Designing a minibinder against a peptidoglycan binding-like domain

The binder covers a surface made mostly of loops, with a few helical residues, where charged side chains lie close to aromatic rings. The surface belongs to a peptidoglycan binding-like domain-containing protein from Rhodospirillales. Every structure and binding effect described here is a computational prediction, with no measurement behind it.

Target: MPNLYQLKSSIDESASADEDDVLAVKTALNRIGYYDDPGWGISSYPDRNLFDAIQKFQTDFGLTSDRVMKPGGPTEKELAARSPIYRCVRCGGPHGGVYGPICHKCLEREQNS

Starting binder, 63 residues: SAAIEAFLRSPEMRRKFRKYAATPAGFRRLYERLVKMLGEEFKRLFPSDEQLYLFYKAILREQ

Predicted structure:
């Protein structure tokens, strides 16, 4: 069974954010229609739209609408249930699980070496 | 423009980027201040705070 991606730190407008955490949450929220990417891909930048999307998700699912995702908290658990993201067994980075336990980037690197 | 990019690469601006990039709210505030200070030419180069952030990350790779 592939391991779910787990936040390393809080996603909070007033705190430093982990780049992989941001990518994971943006990807999860984009998949279920809460976060719109800018058209050239989802980046690790914690933009205003990310926090608006977190808040809207929290409101829609009856969570505390504080725009914050804490590791192991109710928002992370709810999002993981509805839009699971997985942790790559090679690099530890987030991915959609399309190719099993290894992310697409790591698979391409290994196949091209 | 080349003038704006040179200003953004200055030692003073690199220190400000480091300070304000510590939080998402802080970086957004820096972006808003730069829009006010540098006007439409800056806004055309960096239509959003994300694009300014990507430029900042590129500056870090130059070091």
């Amino acid at each position: 069974m592939p391991n779910l991606y787990q936040l390393k730190s809080s996603i909070d407008e007033s705190a430093s954010a982990d780049e992989d955490d941001v990518l994971a949450v943006k990807t999860a929220l984009n998949r279920i229609g809460y976060y719109d990417d800018p058209g050239w891909g989802i980046s690790s930048y914690p933009d205003r739209n990310l926090f608006d999307a977190i808040q809207k998700f929290q409101t829609d699912f009856g969570l505390t609408s504080d725009r914050v995702m804490k590791p192991g908290g109710p928002t992370e658990k709810e999002l993981a249930a509805r839009s699971p993201i997985y942790r790559c067994v090679r690099c530890g980075g987030p991915h959609g699980g399309v190719y099993g336990p290894i992310c697409h980037k790591c698979l391409e690197r290994e196949q091209n070496s | 423009s080349a003038a704006i990019e040179a200003f953004l690469r200055s030692p003073e601006m690199r220190r400000k980027f480091r300070k304000y990039a510590a939080t998402p709210a802080g970086f957004r505030r820096l972006y808003e201040r730069l829009v006010k200070m540098l006007g439409e030419e800056f806004k055309r180069l960096f239509p959003s705070d994300e694009q300014l952030y990507l430029f900042y990350k590129a500056i870090l790779r130059e070091q």

The binder approaches mainly through helices 3 and 5. Helix 3 faces the target's E13, P46, R48 and F51, while helix 5 lies against its Y45 and reaches S43 and E19. Each round changes residues of the binder and is compared with the parent, the best design so far.

Round 1. A25G + F27Q + R28M is predicted to bind much more weakly. In the parent, these helix 3 residues hold the target's E13 through a backbone hydrogen bond (A25) and a salt bridge (R28), while F27 rests on target Y45. The variant has no reliable pose. Losing a charge and a ring while adding helix-loosening glycine could all contribute, and the changes are dropped.

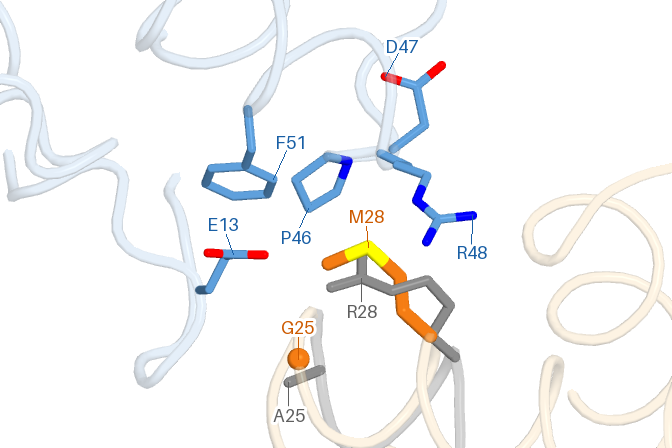
R28M and A25G near target E13, R48 and F51, with old side chains gray, new ones orange and target residues blue. Dashes in these pictures mark polar contacts in a single prediction; the text counts only contacts that most of the models share.

Round 2. With Y53->F, predicted binding is stronger, and this design becomes the parent. Both rings pack from helix 5 against the target's Y45, so the contacts do not explain the gain. Possibly the hydroxyl is a polar burden at a site that needs only the ring.

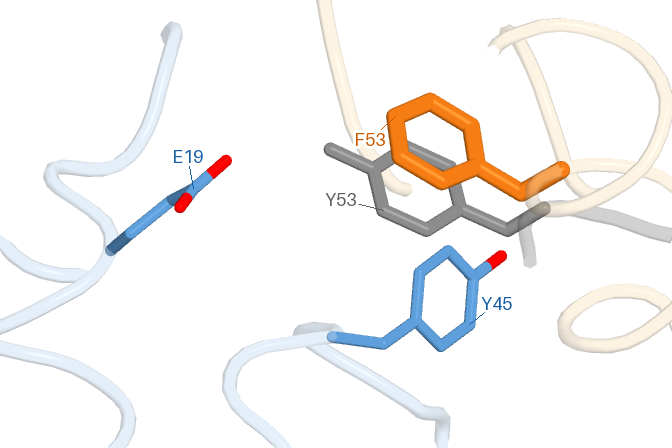
Y53->F with target Y45 and E19.

Round 3. F27->W + E32->D + F53->L is expected to be a much weaker binder and is set aside. The parent's F27 only grazes target Y45, its F53 packs on that ring, and its E32, on helix 3, pairs with target R48. No dependable pose emerges. Reshaping both neighbors of Y45 may spoil the fit, but no change is isolated.

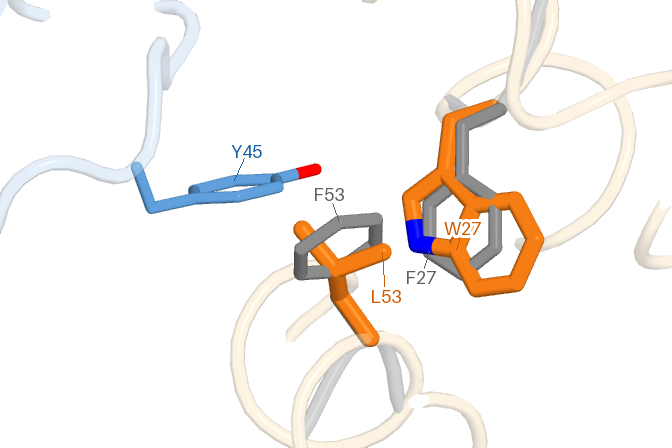
F53->L and F27->W beside target Y45, with the variant overlaid on the parent's pose.

Round 4. F53->M is predicted to bind much more weakly, so F53 stays. Methionine still touches the target's Y45, and binder E50 even moves away from the like charge of target D47. The contacts alone do not account for the loss. A flat, rigid ring probably suits Y45 better than a flexible hydrophobic chain does.

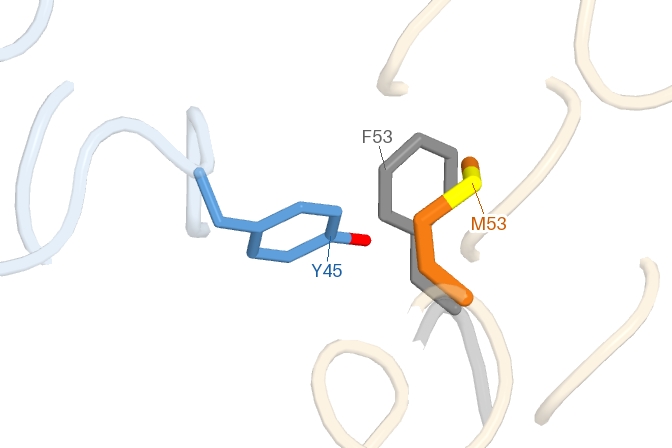
F53->M next to target Y45.

Round 5. For A25->V + R28->N + E50->Q, predicted binding is much weaker, and the parent stands. The complex cannot be modelled with confidence. Asparagine cannot replace R28's salt bridge to target E13, and branched valine suits a helix poorly. On helix 5, glutamine removes a charge near target D47, but any benefit is hidden.

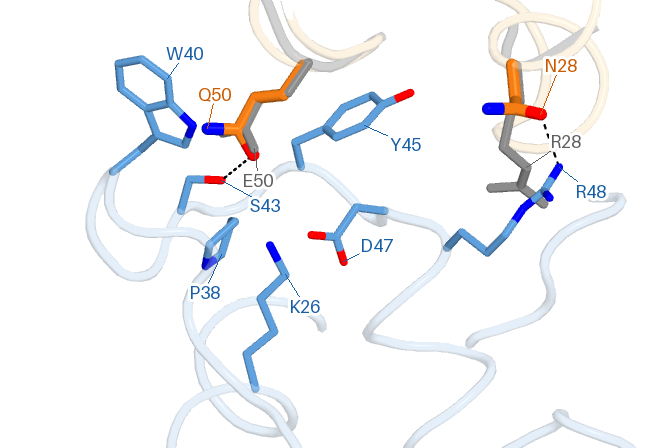
E50->Q and R28->N with target S43, Y45, D47 and R48.

Round 6. T23->Y + R28->E + D49->L is expected to be a far weaker binder and is discarded. In the parent, loop residue T23 lies against target S14 and A15, and D49 on helix 5 hydrogen-bonds to target Y45. The variant's placement is uncertain. Plausible costs include crowding at 23, an acid facing target E13, and a leucine unable to make D49's bond.

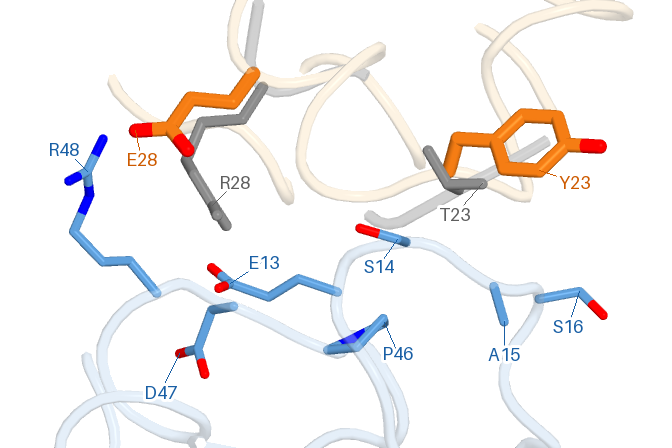
T23->Y and R28->E near target E13, S14, A15 and R48, with the variant overlaid on the parent's pose.

Round 7. P24->F + E32->L + E50->Q is predicted to bind far more weakly and is not kept. The parent's P24, on helix 3, nestles among target E13, P46 and F51. Phenylalanine may be too large there, and leucine cannot form E32's salt bridge to target R48. Without a trustworthy pose, both explanations remain guesses.

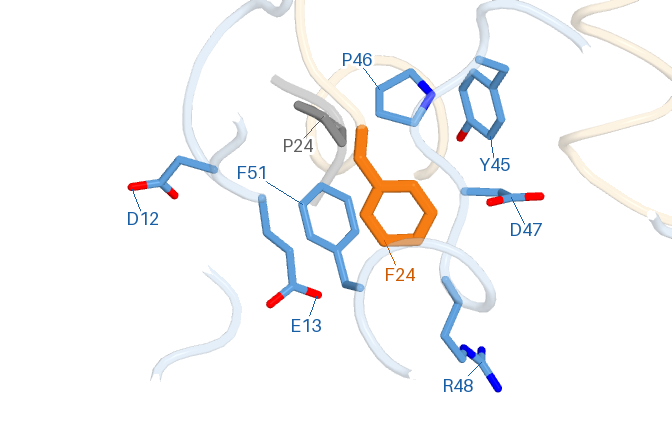
P24->F among target E13, P46 and F51.

Round 8. A25->R + E50->D + Q51->R is expected to be a much stronger binder and becomes the parent. R25 keeps the backbone bond to target E13, adding a salt bridge to it and a hydrogen bond to target S14. The shorter D50 retains the bond to target S43, gains one to W40 and pairs with K26. Q51 had no steady partner, whereas R51 on helix 5 packs on target W40, as does the binder's loop residue P47. Binder D49 loses its bond to target Y45. Recruiting W40 and gripping E13 more fully probably outweigh that loss, though the three changes share the credit.

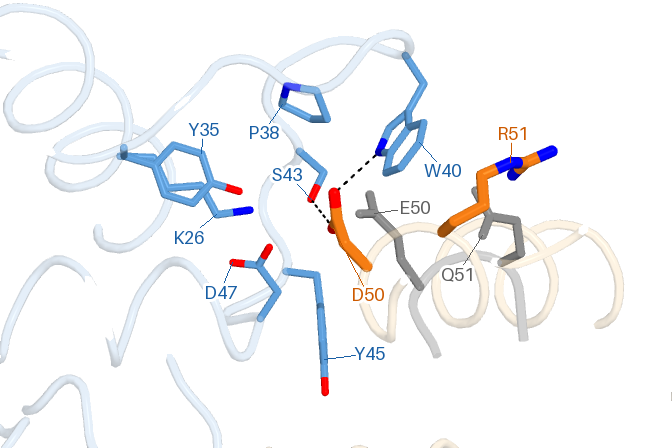
E50->D and Q51->R with target K26, W40, S43 and D47.

Round 9. Predicted binding is much weaker for A22->H + D50->F + L54->W, which is dropped. The parent's A22, on helix 2, just brushes target S16, while D50 and L54 on helix 5 both touch target W40. No convincing pose is found. Phenylalanine cannot make D50's polar bonds, and the added rings may crowd W40.

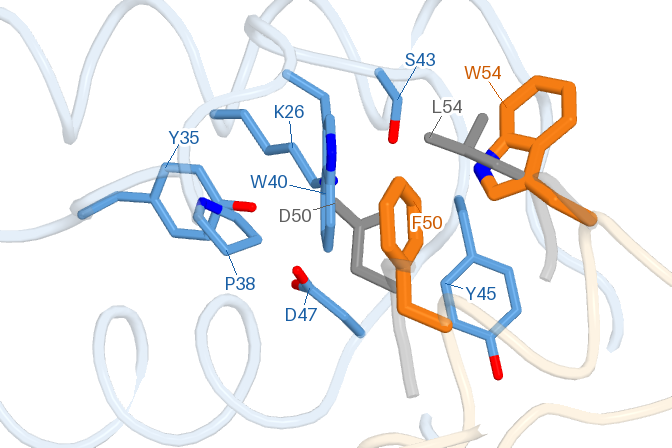
D50->F and L54->W near target W40, S43 and Y45.

Round 10. R28->F + E32->D + K57->R is predicted to bind more tightly and is carried forward. R28 paired with target E13 but sat near the positive R67 of the target. F28 instead packs among target E13, D47, R48 and F51, with a backbone hydrogen bond to R48. D32 preserves the salt bridge to R48. On helix 5, R57 turns lysine's glancing contacts into a salt bridge with target E19 and a hydrogen bond to S44, and binder D49 regains its bond to target Y45. With R25 already pairing with E13, position 28 may be free to trade charge for packing, though its effect is not isolated.

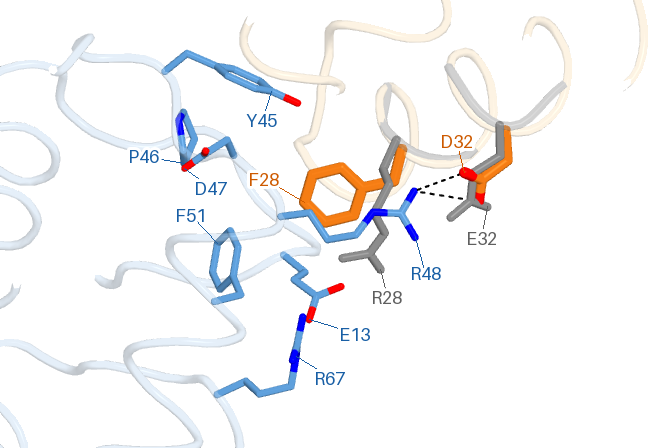
R28->F and E32->D with target E13, R48, F51 and R67.

Round 11. R25->M + D50->L + R51->K is expected to be a weaker binder, so the parent remains. M25 keeps the backbone bond to target E13 but loses the salt bridge. L50 packs on target P38 and Y45, giving up the hydrogen bonds to W40 and S43. Binder positions 47, 51 and 54 also let go of target W40, so releasing that ring is a likely cost.

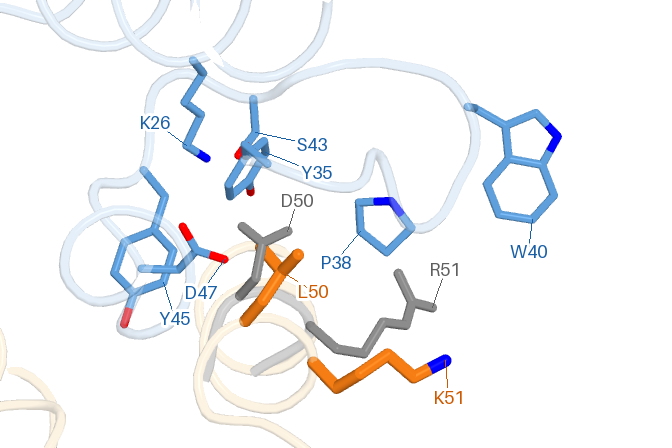
D50->L and R51->K with target P38, W40, S43 and Y45.

Round 12. With S10->T + D49->E + R51->K, predicted binding is far weaker, and nothing is kept. Binder loop position 10 has no steady target contact either way, and K51 still touches target W40. E49 gains a salt bridge to target R48 but loses aspartate's hydrogen bonds to Y45 and the R48 backbone. Binder D50 also leaves target Y45. The longer acid may overshoot a site that fits the shorter one.

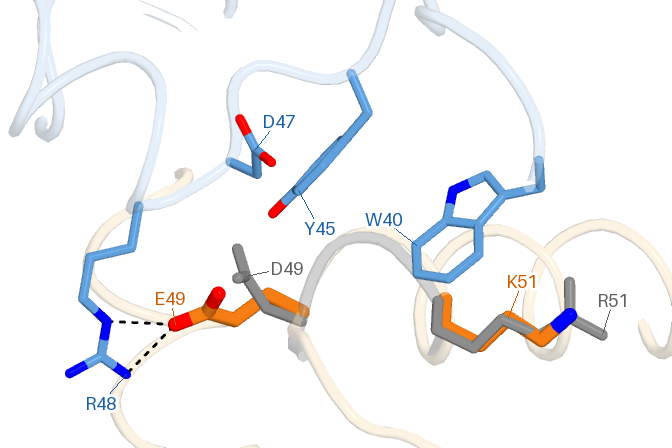
D49->E and R51->K with target W40, Y45, D47 and R48.

Round 13. F27->Y + S48->P + R57->I is predicted to bind much more weakly and is set aside. Its pose is unresolved. Isoleucine cannot supply R57's bonds to target E19 and S44. Tyrosine adds a hydroxyl by target Y45, and proline may distort the binder loop where S48 skims target W40.

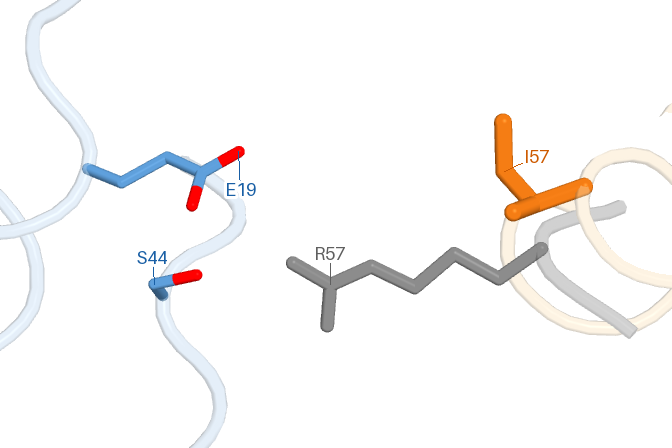
R57->I near target E19 and S44.

Round 14. R25->H + D32->E + R57->E is expected to be a much weaker binder, leaving the parent in place. No firm pose is obtained. Mostly neutral histidine is a poor substitute for arginine at target E13, and E57 would bring a like charge to target E19. E32 is a less likely cause, since it paired with target R48 in earlier parents.

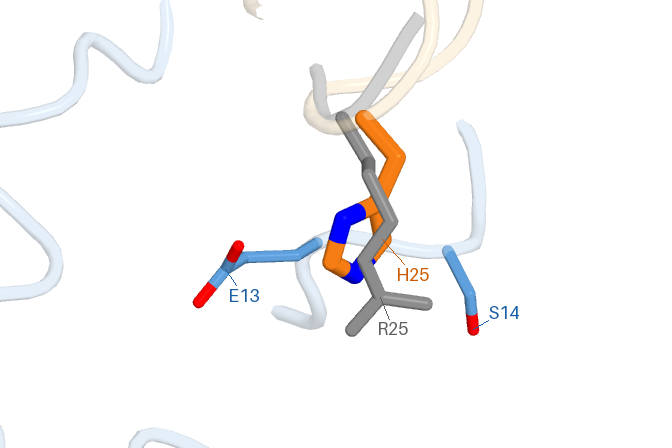
R25->H near target E13 and S14, with the variant overlaid on the parent's pose.

Round 15. Predicted binding is much weaker with F28->R + D49->E + L54->I, and the changes are dropped. R28 recovers its salt bridge to target E13, but loses the packing on F51 and sits near the positive R48 and R67. E49 again trades hydrogen bonds for a salt bridge to target R48. I54 leaves target W40, and binder D50 loses its packing. The new salt bridges apparently cannot make up for the poorer fit.

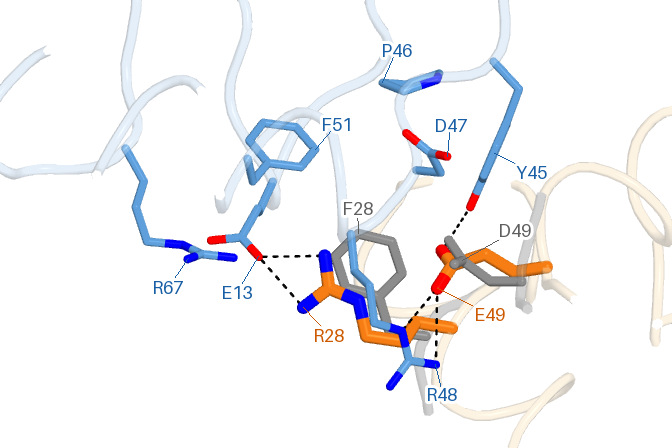
F28->R and D49->E with target E13, Y45, R48, F51 and R67.

Round 16. S48->T + D50->E + F53->T is predicted to bind far more weakly and is not retained. E50 bonds to target S43 and K26 but no longer holds W40, which binder positions 47 and 48 also leave. T53 still touches target Y45, though without a ring, and binder D49 stops packing there. A looser hold on both target rings probably explains the loss.

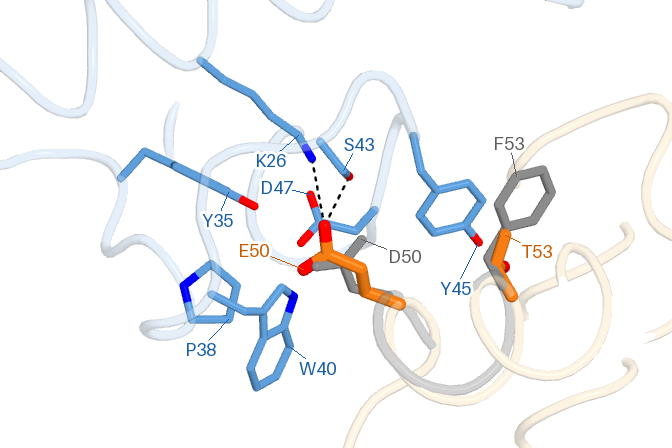
D50->E and F53->T with target K26, W40, S43 and Y45.

Round 17. R25->K leaves predicted binding about the same, and R25 stays. Lysine keeps the backbone bond and packing with target E13 but lacks the salt bridge. That bridge therefore seems to add little, at least while a long, positive side chain remains.

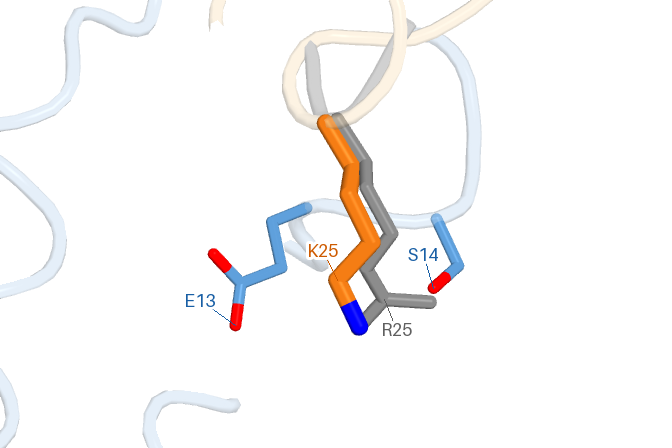
R25->K beside target E13 and S14.

The best design is the one from round 10, which is predicted to bind much more tightly than the start. It carries A25->R + R28->F + E32->D + E50->D + Q51->R + Y53->F + K57->R, and its interface is modelled with confidence.

Final binder: SAAIEAFLRSPEMRRKFRKYAATPRGFFRLYDRLVKMLGEEFKRLFPSDDRLFLFYRAILREQ

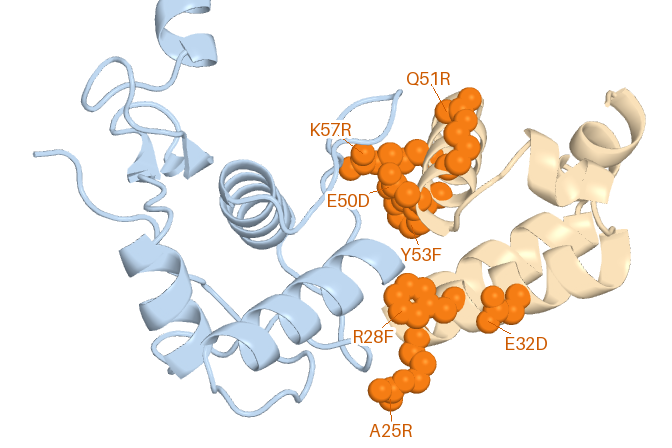
The final complex, with the target pale blue, the binder pale orange and side chains that differ from the start as orange spheres.

The predictions favor a binder that holds both of the target's loop rings, Y45 and W40. Against Y45, phenylalanine at binder position 53 has the clearest support, outperforming tyrosine and methionine in single changes. F27 and a short acid at 49 accompany it. Around target W40, the favored arrangement is D50, which hydrogen-bonds to W40 and S43, with packing from P47, R51 and L54.

On helix 3, the predictions favor P24 and F28 against target F51, arginine or lysine at 25 beside target E13, and an acid at 32 for target R48. On helix 5, R57 suits target E19 and S44.

They argue against a non-aromatic residue at 53, longer acids at 49 and 50, bulky rings at 24, 50 or 54, and like charges facing target E13 or E19. Apart from positions 53 and 25, these preferences are inferred from combined changes and are less certain. Throughout, close packing and well-placed hydrogen bonds appear to matter more than an extra salt bridge.